# Nanobody variants against a DUF3848 domain-containing protein

The target was a DUF3848 domain-containing protein from Eubacteriales.

Target sequence: MSSLEEKKSELERVLGVFQNYIEGSELLDVVYSKKFGYVLLGLPAADSIDDSDVTRLEDPETLVKEIYQNLAYDFMEQEGHSEDYTEATNLEKRAMREWMKEYTDQLPEYNYLLDELLG

Starting nanobody, numbered sequentially along the chain: EVQLLESGGGEVQPGGSLRLSCAASGFDDDVGLSSWYRQAPGKQREWVSHIYRSGKMLYAESVKGRFTISRDNAKNTLYLQMSSLRAEDTAVYYCARLYLDESGFTLVWGQGTLVTVKP

Backbone model:
Amino acid sequence: MSSLEEKKSELERVLGVFQNYIEGSELLDVVYSKKFGYVLLGLPAADSIDDSDVTRLEDPETLVKEIYQNLAYDFMEQEGHSEDYTEATNLEKRAMREWMKEYTDQLPEYNYLLDELLG
Amino acid sequence: EVQLLESGGGEVQPGGSLRLSCAASGFDDDVGLSSWYRQAPGKQREWVSHIYRSGKMLYAESVKGRFTISRDNAKNTLYLQMSSLRAEDTAVYYCARLYLDESGFTLVWGQGTLVTVKP
């Protein structure tokens, strides 16, 4: 199996892990393009759409990073914490990791990306 | 060449209804974000409504329950059904679409269609 086939297969597995999140999200959508492969579509800015609203998913790491970032924002907003997860306390980070275990337990090989996000 | 052309604007009494159309032509990309924006005289452009490729629909709080976004893929046309119109809805309405090609992506705007809600 080629490296490209391995990446596509892994990306599709990761999409499956996040399927319920993506389907229920008001912040993003994921679509397949014959020309571009999987593409993540984000929430447009208040005064314009721009290129930060469209991300080509060329590898599974990109998808995991984007979803974990969105989950971190969702956690901070819904729990009444600081809206900026980069300002999260150690207690908030611990709670966030526990809240995210539904996904992170299925993706242990990507835990380093969550560690990079939360520091 | 890609184009968006809005139509359906006009004058209406408070409480009235209008249906705006945005006909798209020249697009060969099936991936994108489609949105309605509006700009009242002397104000900044503001987001009104968004439809994802998946069909998920979002609305600005000021129009929720009164406006409905939709599309007809066979006609390559985006719609905005506006009801219970108020004076503050008076604006030029624009459709916008993020177009993706091999060199990246391009934001395309229509020319706009004027909606006037009489005092």

All structures and binding effects described here were predicted by computation, and none was measured experimentally.

## CDR1 and CDR2

The first design made the changes Gly32→Leu/Leu58→Asn in the starting nanobody, and predicted binding was greatly improved. In CDR1, Gly32 had made no steady contact, whereas leucine lay against target Val31 and Leu41. In CDR2, Leu58 had rested on target Glu26, and asparagine hydrogen-bonded to that residue's backbone. Binder Asp30 also gained contacts with target Ser33 and Phe36. Covering hydrophobic strand residues plausibly helped, but the two changes were not separated. This design became the current lead.

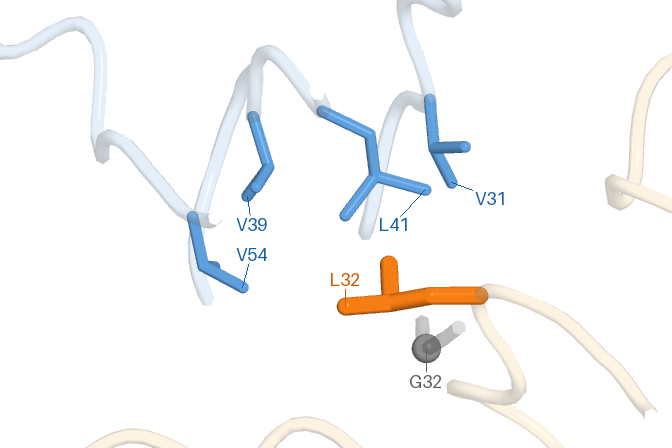
Gly32→Leu near target Val31, Val39, Leu41 and Val54, with the old residue in gray, the new side chain in orange and target residues in blue. Here and below, any dashes link polar atoms that lie close in one sampled model; a bond that most other predictions lack is treated as absent in the text.

Met57→Thr, in CDR2, left predicted binding essentially unchanged. Neither side chain touched the target steadily, which probably explains why a smaller, more polar residue mattered so little. The current lead kept Met57.

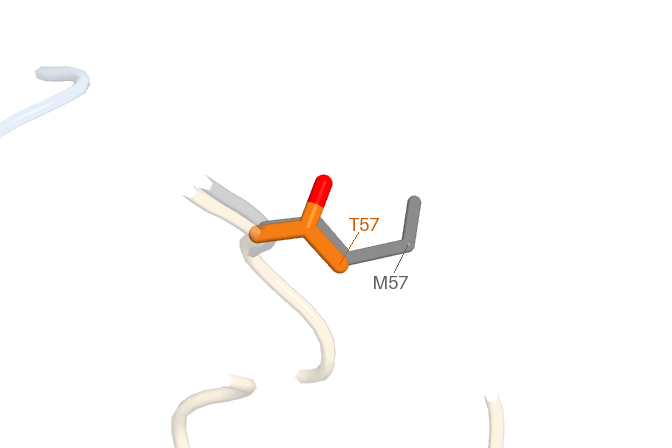
Met57→Thr, with no target residue close enough to be drawn.

With Ser54→Asp, the predicted effect was strongly negative. Ser54 of CDR2 had hydrogen-bonded to target Asp29 through both its backbone and its hydroxyl. Aspartate instead placed a negative charge beside that carboxylate, so repulsion probably compounded the loss of the bonds. Binder Leu32 also came away from target Val31 and Leu41. Serine was retained.

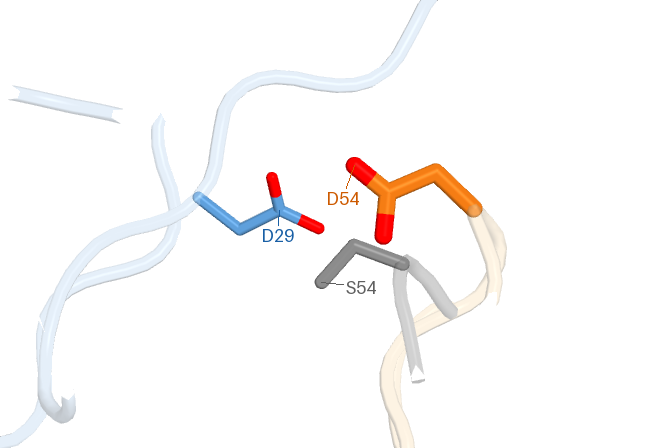
Ser54→Asp beside target Asp29.

## CDR2 and CDR3

Tyr52→Asp/Glu102→Ser greatly reduced predicted binding. In the current lead, Tyr52 of CDR2 lay among target Leu27, Asp29, Leu41 and Leu43 and hydrogen-bonded to the target backbone. Glu102 of CDR3 formed a salt bridge with target Lys35 and touched Phe36. The variant could not be placed on the target with confidence, so its contacts were unknown. Either exchanging the ring for an acid or removing the salt bridge could have been responsible, and neither change was kept.

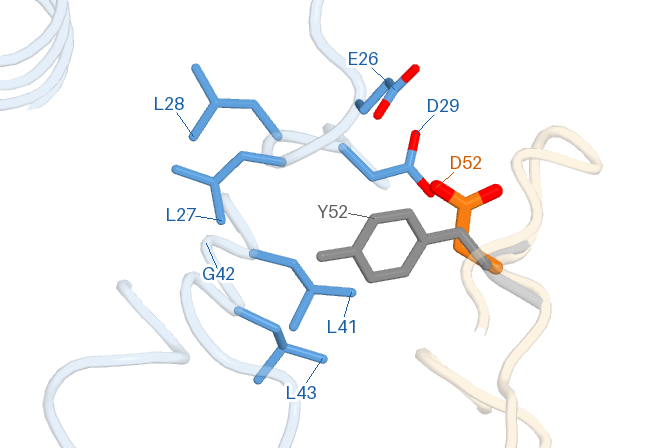
Tyr52→Asp laid onto the earlier design's pose, near target Leu27, Asp29, Leu41 and Leu43.

The CDR3 pair Leu100→Tyr/Glu102→Met was expected to reduce affinity sharply. Leu100 had nestled against target Phe36 and Val39, and the variant yielded no reliable bound arrangement. Tyrosine may have been too bulky for that hydrophobic spot, and methionine could not reproduce the charge pairing with target Lys35. Their separate costs were unresolved, and both were dropped.

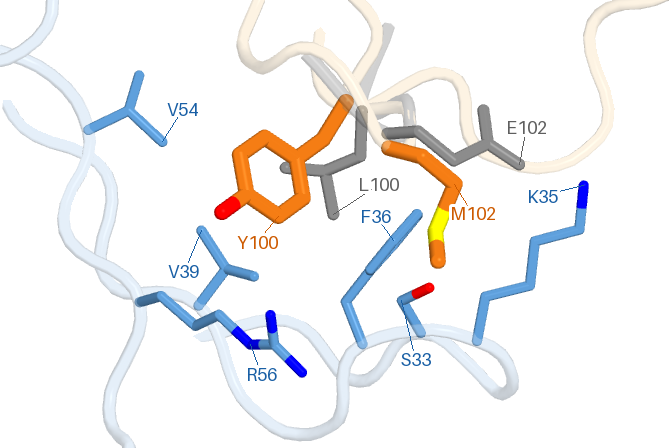
Leu100→Tyr/Glu102→Met near target Lys35, Phe36, Val39 and Val54.

Tyr52→Trp improved predicted binding. The larger ring gave up tyrosine's hydrogen bonds to the backbone of target Leu27 and Leu43, but preserved its packing and extended it to Glu26 and Leu28. In the framework, binder Arg45 gained a salt bridge with target Asp50 and binder Tyr37 engaged target Ile49, while binder Asn58 lost its bond to the target backbone. Surface coverage seemed to matter more at position 52 than the hydroxyl did. Trp52 entered the current lead.

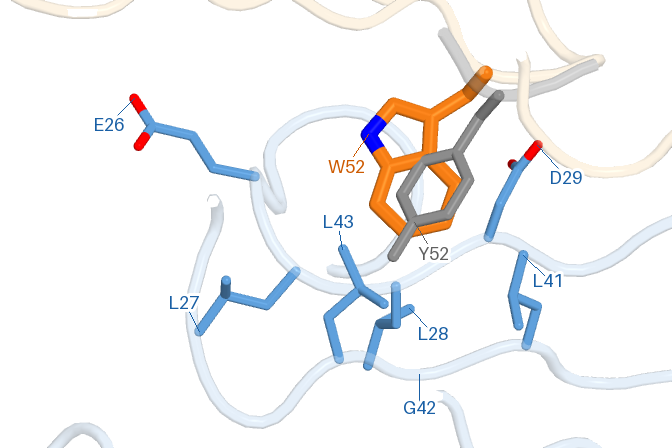
Tyr52→Trp among target Glu26, Leu27, Leu28, Asp29, Leu41 and Leu43.

For His50→Glu/Ser54→Lys, both in CDR2, the predicted effect was large and negative. His50 had touched target Ala46, and Ser54 had donated hydrogen bonds to target Asp29. The variant's placement was too uncertain to show what the new charged side chains did, and this design alone could not apportion the loss. The current lead stood.

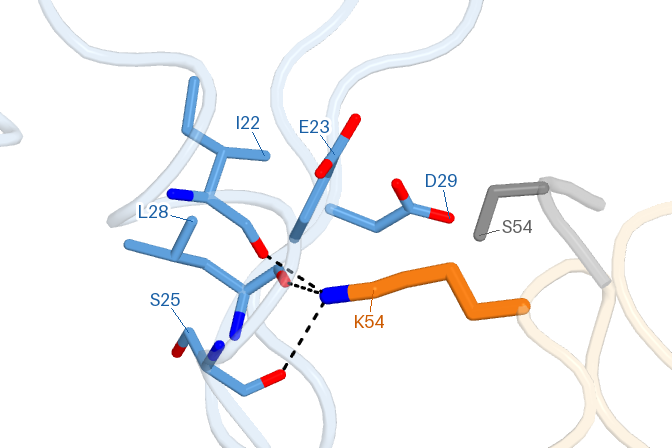
The Ser54→Lys change of the pair, near target Ile22, Ser25, Leu28 and Asp29.

Ser54→Lys was then made alone, and predicted binding was again greatly reduced. Lysine formed a salt bridge with target Asp29 and hydrogen-bonded to the backbone of target Ile22, Ser25 and Leu28. However, the binder shifted, and its CDR1 residues Asp30, Leu32 and Leu33 lost contacts with target Ser33, Val54 and Leu43, respectively. A complementary charge apparently could not replace the close fit of a small hydroxyl side chain. Ser54 stayed.

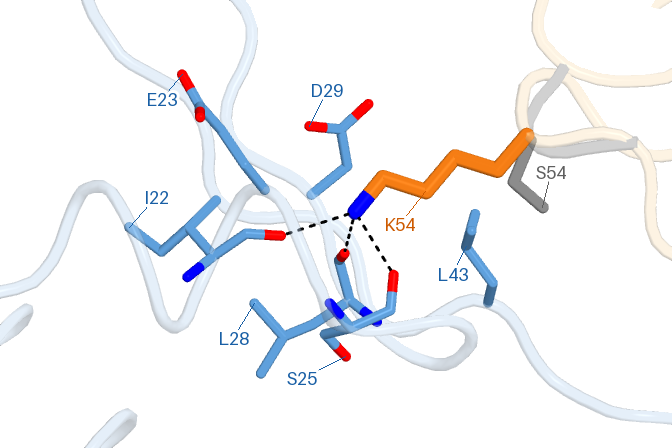
Ser54→Lys with the old binder laid onto the new pose, near target Ile22, Ser25, Leu28 and Asp29.

## CDR3 along target residues 49 to 54

Leu107→Met reduced predicted binding. Leucine had touched both Ile49 and Asp50 in a target loop, while methionine held only Ile49, and binder Tyr37 lost its hydrogen bond to that residue's backbone. New contacts from binder Asp101 and Glu102 did not compensate. Branched leucine may have supported the loop better than flexible methionine, and it was retained.

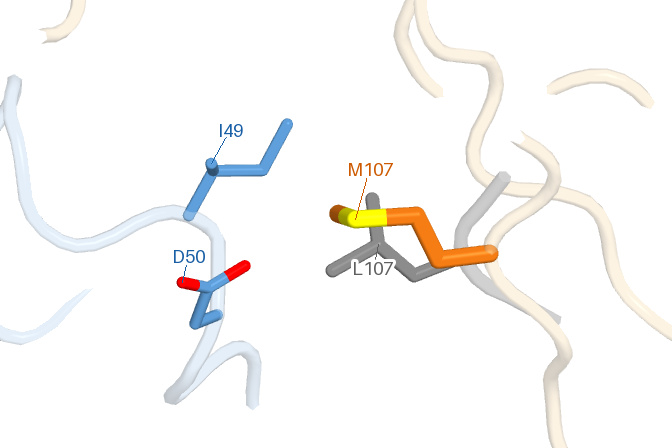
Leu107→Met beside target Ile49 and Asp50.

The predicted effect of Phe105→Leu was positive. Phenylalanine had rested against target Ser52 and Val54, and leucine kept these neighbours while also reaching Leu41 and Asp53. Elsewhere, binder Asp29 gained a salt bridge with target Lys35, although binder Arg45 lost its bridge to target Asp50. The smaller side chain probably settled against the target strands more closely than a rigid ring could. Leu105 was carried forward in the current lead.

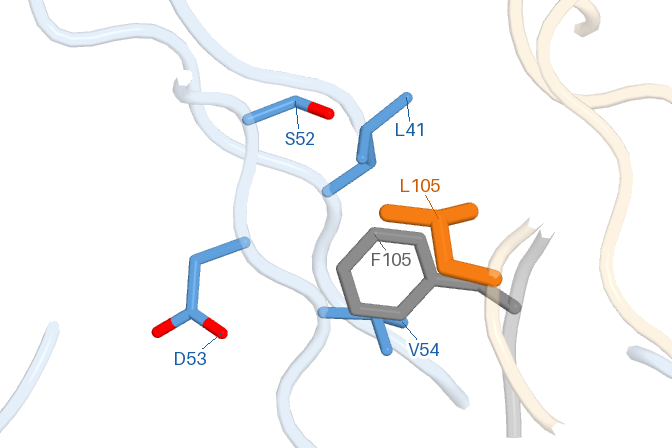
Phe105→Leu near target Leu41, Ser52, Asp53 and Val54.

## The surface around target Leu41

Trp52→Val/Leu105→Phe was expected to reduce affinity greatly. Valine retained contact with target Asp29 and Leu43 but no longer reached Leu27, Leu28 or Leu41, and the restored Phe105 touched only target Val54. Binder Leu32 also left target Leu41. Poorer coverage of this hydrophobic surface was a likely cause, though valine's own share was not isolated. Neither change was adopted.

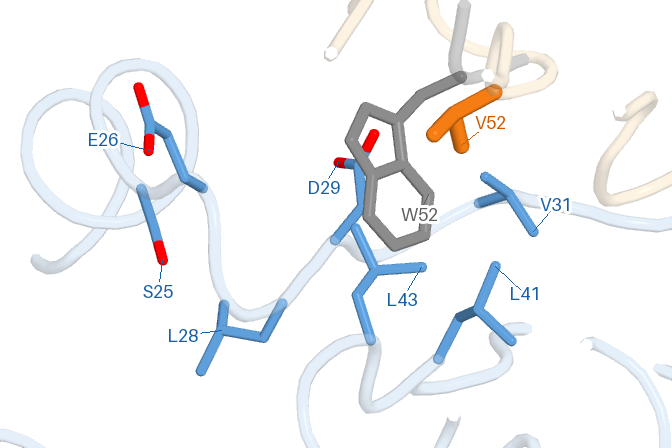
Trp52→Val near target Leu28, Asp29, Leu41 and Leu43.

With Trp52→Tyr, predicted binding was about the same as for the current lead. Tyrosine lost tryptophan's packing against target Leu27 and Leu28, but still covered Asp29, Leu41 and Leu43 and hydrogen-bonded to the backbone of Glu26 and Leu27. Tryptophan had been preferred when the binder carried Phe105, so its advantage may have depended on the rest of the interface. Trp52 remained in place.

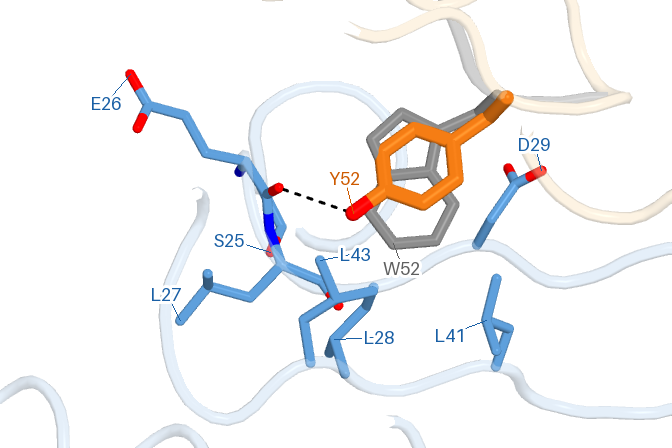
Trp52→Tyr among target Glu26, Leu27, Asp29, Leu41 and Leu43.

Trp52→Asn had a strongly negative predicted effect. No dependable complex emerged, so new contacts could not be assigned. A short, polar amide was presumably a poor substitute for a broad ring against target Leu27, Leu28, Leu41 and Leu43. The change was discarded.

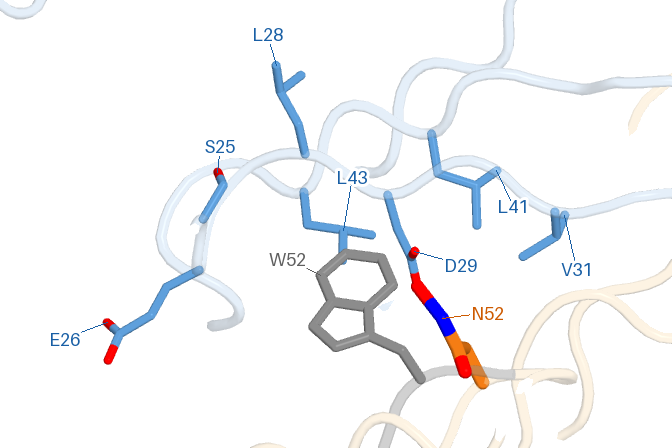
Trp52→Asn near target Leu28, Asp29, Leu41 and Leu43.

In CDR1, Leu32→Met was roughly neutral for predicted binding. Leucine touched target Leu41 in the current lead, and methionine additionally reached Val31 and Val39. Meanwhile, binder Asp30 and Lys56 lost packing against target Ser33 and Asp29, respectively. Either hydrophobic side chain seemed adequate, and the wider reach brought no evident benefit. Leu32 was kept.

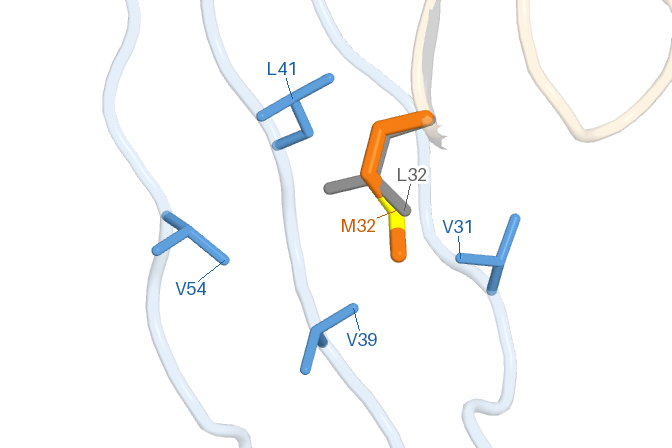
Leu32→Met near target Val31, Val39, Leu41 and Val54.

Predicted binding was greatly reduced by Leu32→Lys, and the variant's position on the target could not be trusted. Lysine is long and flexible like methionine, but it would bring a charge to the nonpolar surface around target Leu41, where leucine had sat. The cost of stripping water from that charge was a plausible explanation. The current lead was unaltered.

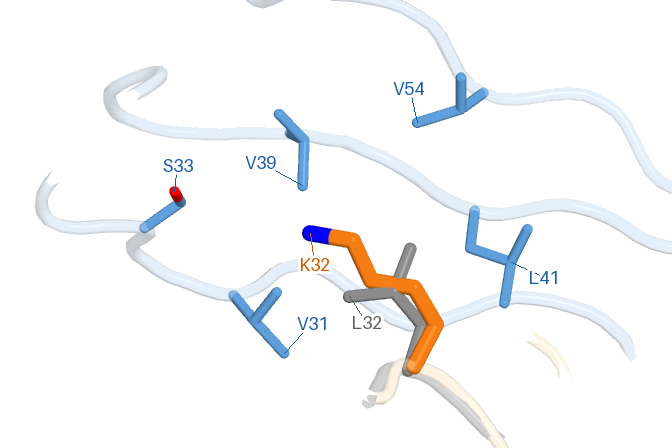
Leu32→Lys laid onto the earlier design's pose, near target Val31, Val39, Leu41 and Val54.

Trp52→Gly brought a large reduction in predicted binding. Without a side chain, position 52 only grazed target Asp29 and lost its contacts with the target leucines. Binder Ser54 also lost its backbone hydrogen bond to target Asp29, and binder His50 left target Ala46. The ring may therefore have helped to position neighbouring CDR2 residues as well. Glycine was not kept.

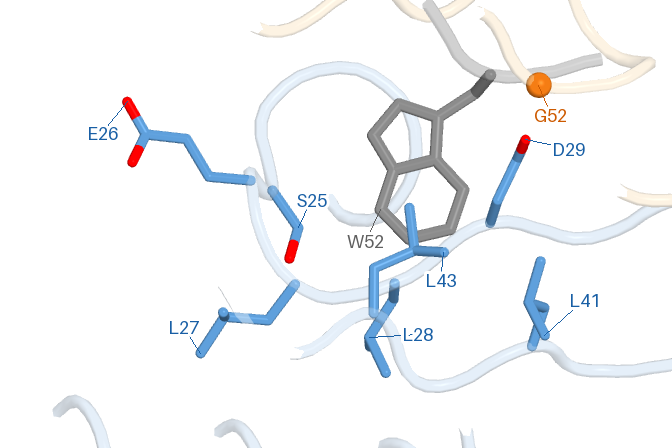
Trp52→Gly near target Leu27, Leu28, Asp29, Leu41 and Leu43.

## The CDRs across the target strands and loops

Leu100→His, in CDR3, was expected to reduce affinity severely. Leucine had sat against target Phe36, Val39 and Val54, whereas the histidine variant gave no convincing bound structure. A polar, planar ring probably suited this hydrophobic cluster poorly, in keeping with the earlier paired design that contained Tyr100. Leu100 stayed.

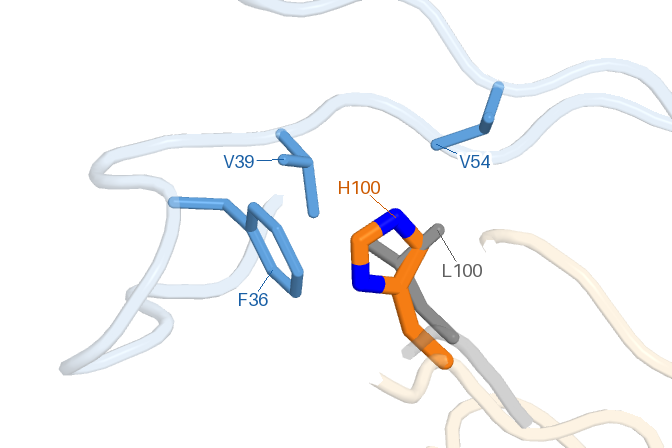
Leu100→His laid onto the earlier design's pose, near target Phe36, Val39 and Val54.

After Asp29→Tyr in the binder's CDR1, predicted binding was effectively unchanged. The salt bridge to target Lys35 disappeared and tyrosine found no steady partner, while binder Arg45 regained its bridge to target Asp50. The lost pairing may have been worth little, or the regained one may have offset it. The current lead kept its aspartate.

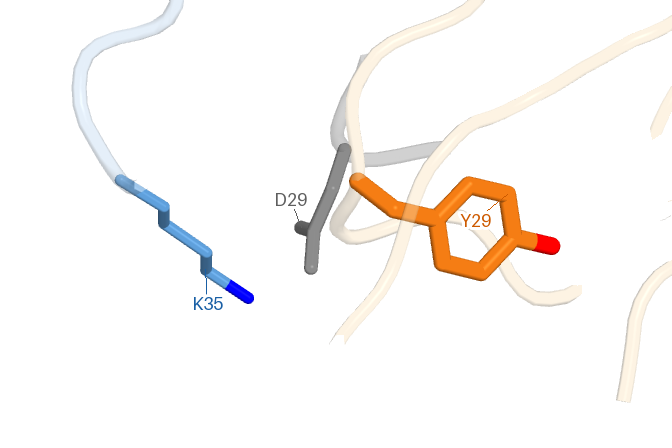
Binder Asp29→Tyr beside target Lys35.

Trp52→Phe was expected to enhance affinity. Phenylalanine maintained contact with target Leu27, Asp29, Leu41 and Leu43, and exchanged Leu28 for Glu26. Binder His50 gained a hydrogen bond to the backbone of target Ala46, the backbone of binder Arg53 bonded to target Asp29, and binder Leu32 regained target Val31. Hydrogen bonds to the backbone of target Tyr32 and Ile49 were lost. The compact ring may have covered the leucines while letting its neighbours seat better. This design became the current lead.

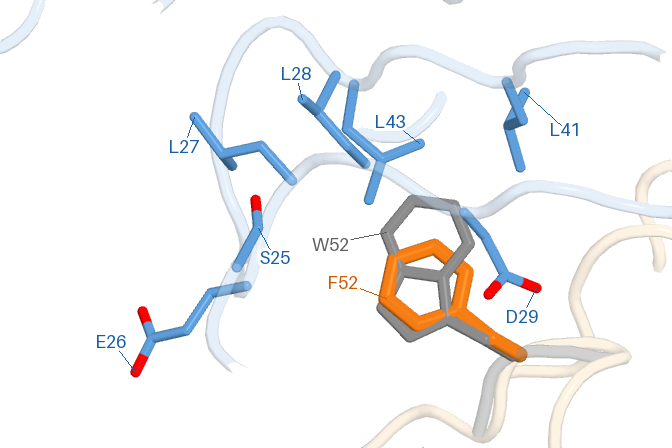
Trp52→Phe among target Glu26, Leu27, Asp29, Leu41 and Leu43.

## The whole interface

The best design overall carried Gly32→Leu/Tyr52→Phe/Leu58→Asn/Phe105→Leu. Its predicted binding was greatly improved over the start, and its interface was modelled with confidence.

Final sequence: EVQLLESGGGEVQPGGSLRLSCAASGFDDDVLLSSWYRQAPGKQREWVSHIFRSGKMNYAESVKGRFTISRDNAKNTLYLQMSSLRAEDTAVYYCARLYLDESGLTLVWGQGTLVTVKP

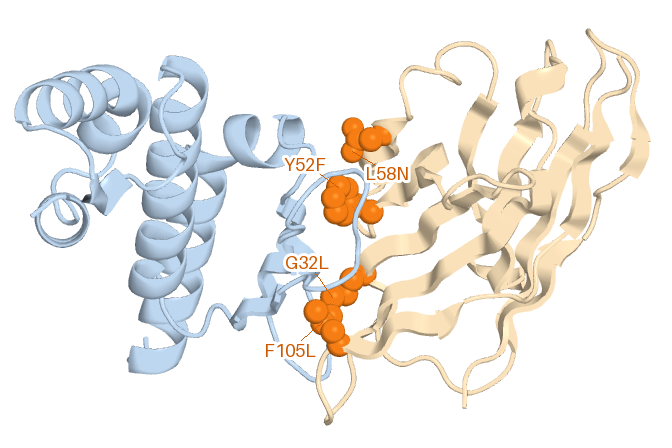
The final complex, with the target in pale blue, the binder in pale orange and the side chains that differ from the start as orange spheres.

The predictions favored a binder that covered the target's hydrophobic strands and adjoining loops with well-fitted nonpolar side chains. Binder position 52 called for an aromatic ring over target Leu27, Leu41 and Leu43, with phenylalanine ranking highest. Leucine or methionine suited position 32, against target Val31 and Leu41. Leucine was also preferred at position 100 beside target Phe36 and Val39, at 105 beside target Val54, and at 107 beside target Ile49. Among the polar contacts, the clearest preference was for a small serine at position 54, hydrogen-bonded to target Asp29.

Binder positions 29 and 57 tolerated the changes tried, while the individual roles of 50, 58 and 102 remained unresolved. The predictions argued against small, nonaromatic residues at 52, a charge of either sign at 54, lysine at 32, a polar ring at 100 and, less strongly, phenylalanine at 105 or methionine at 107.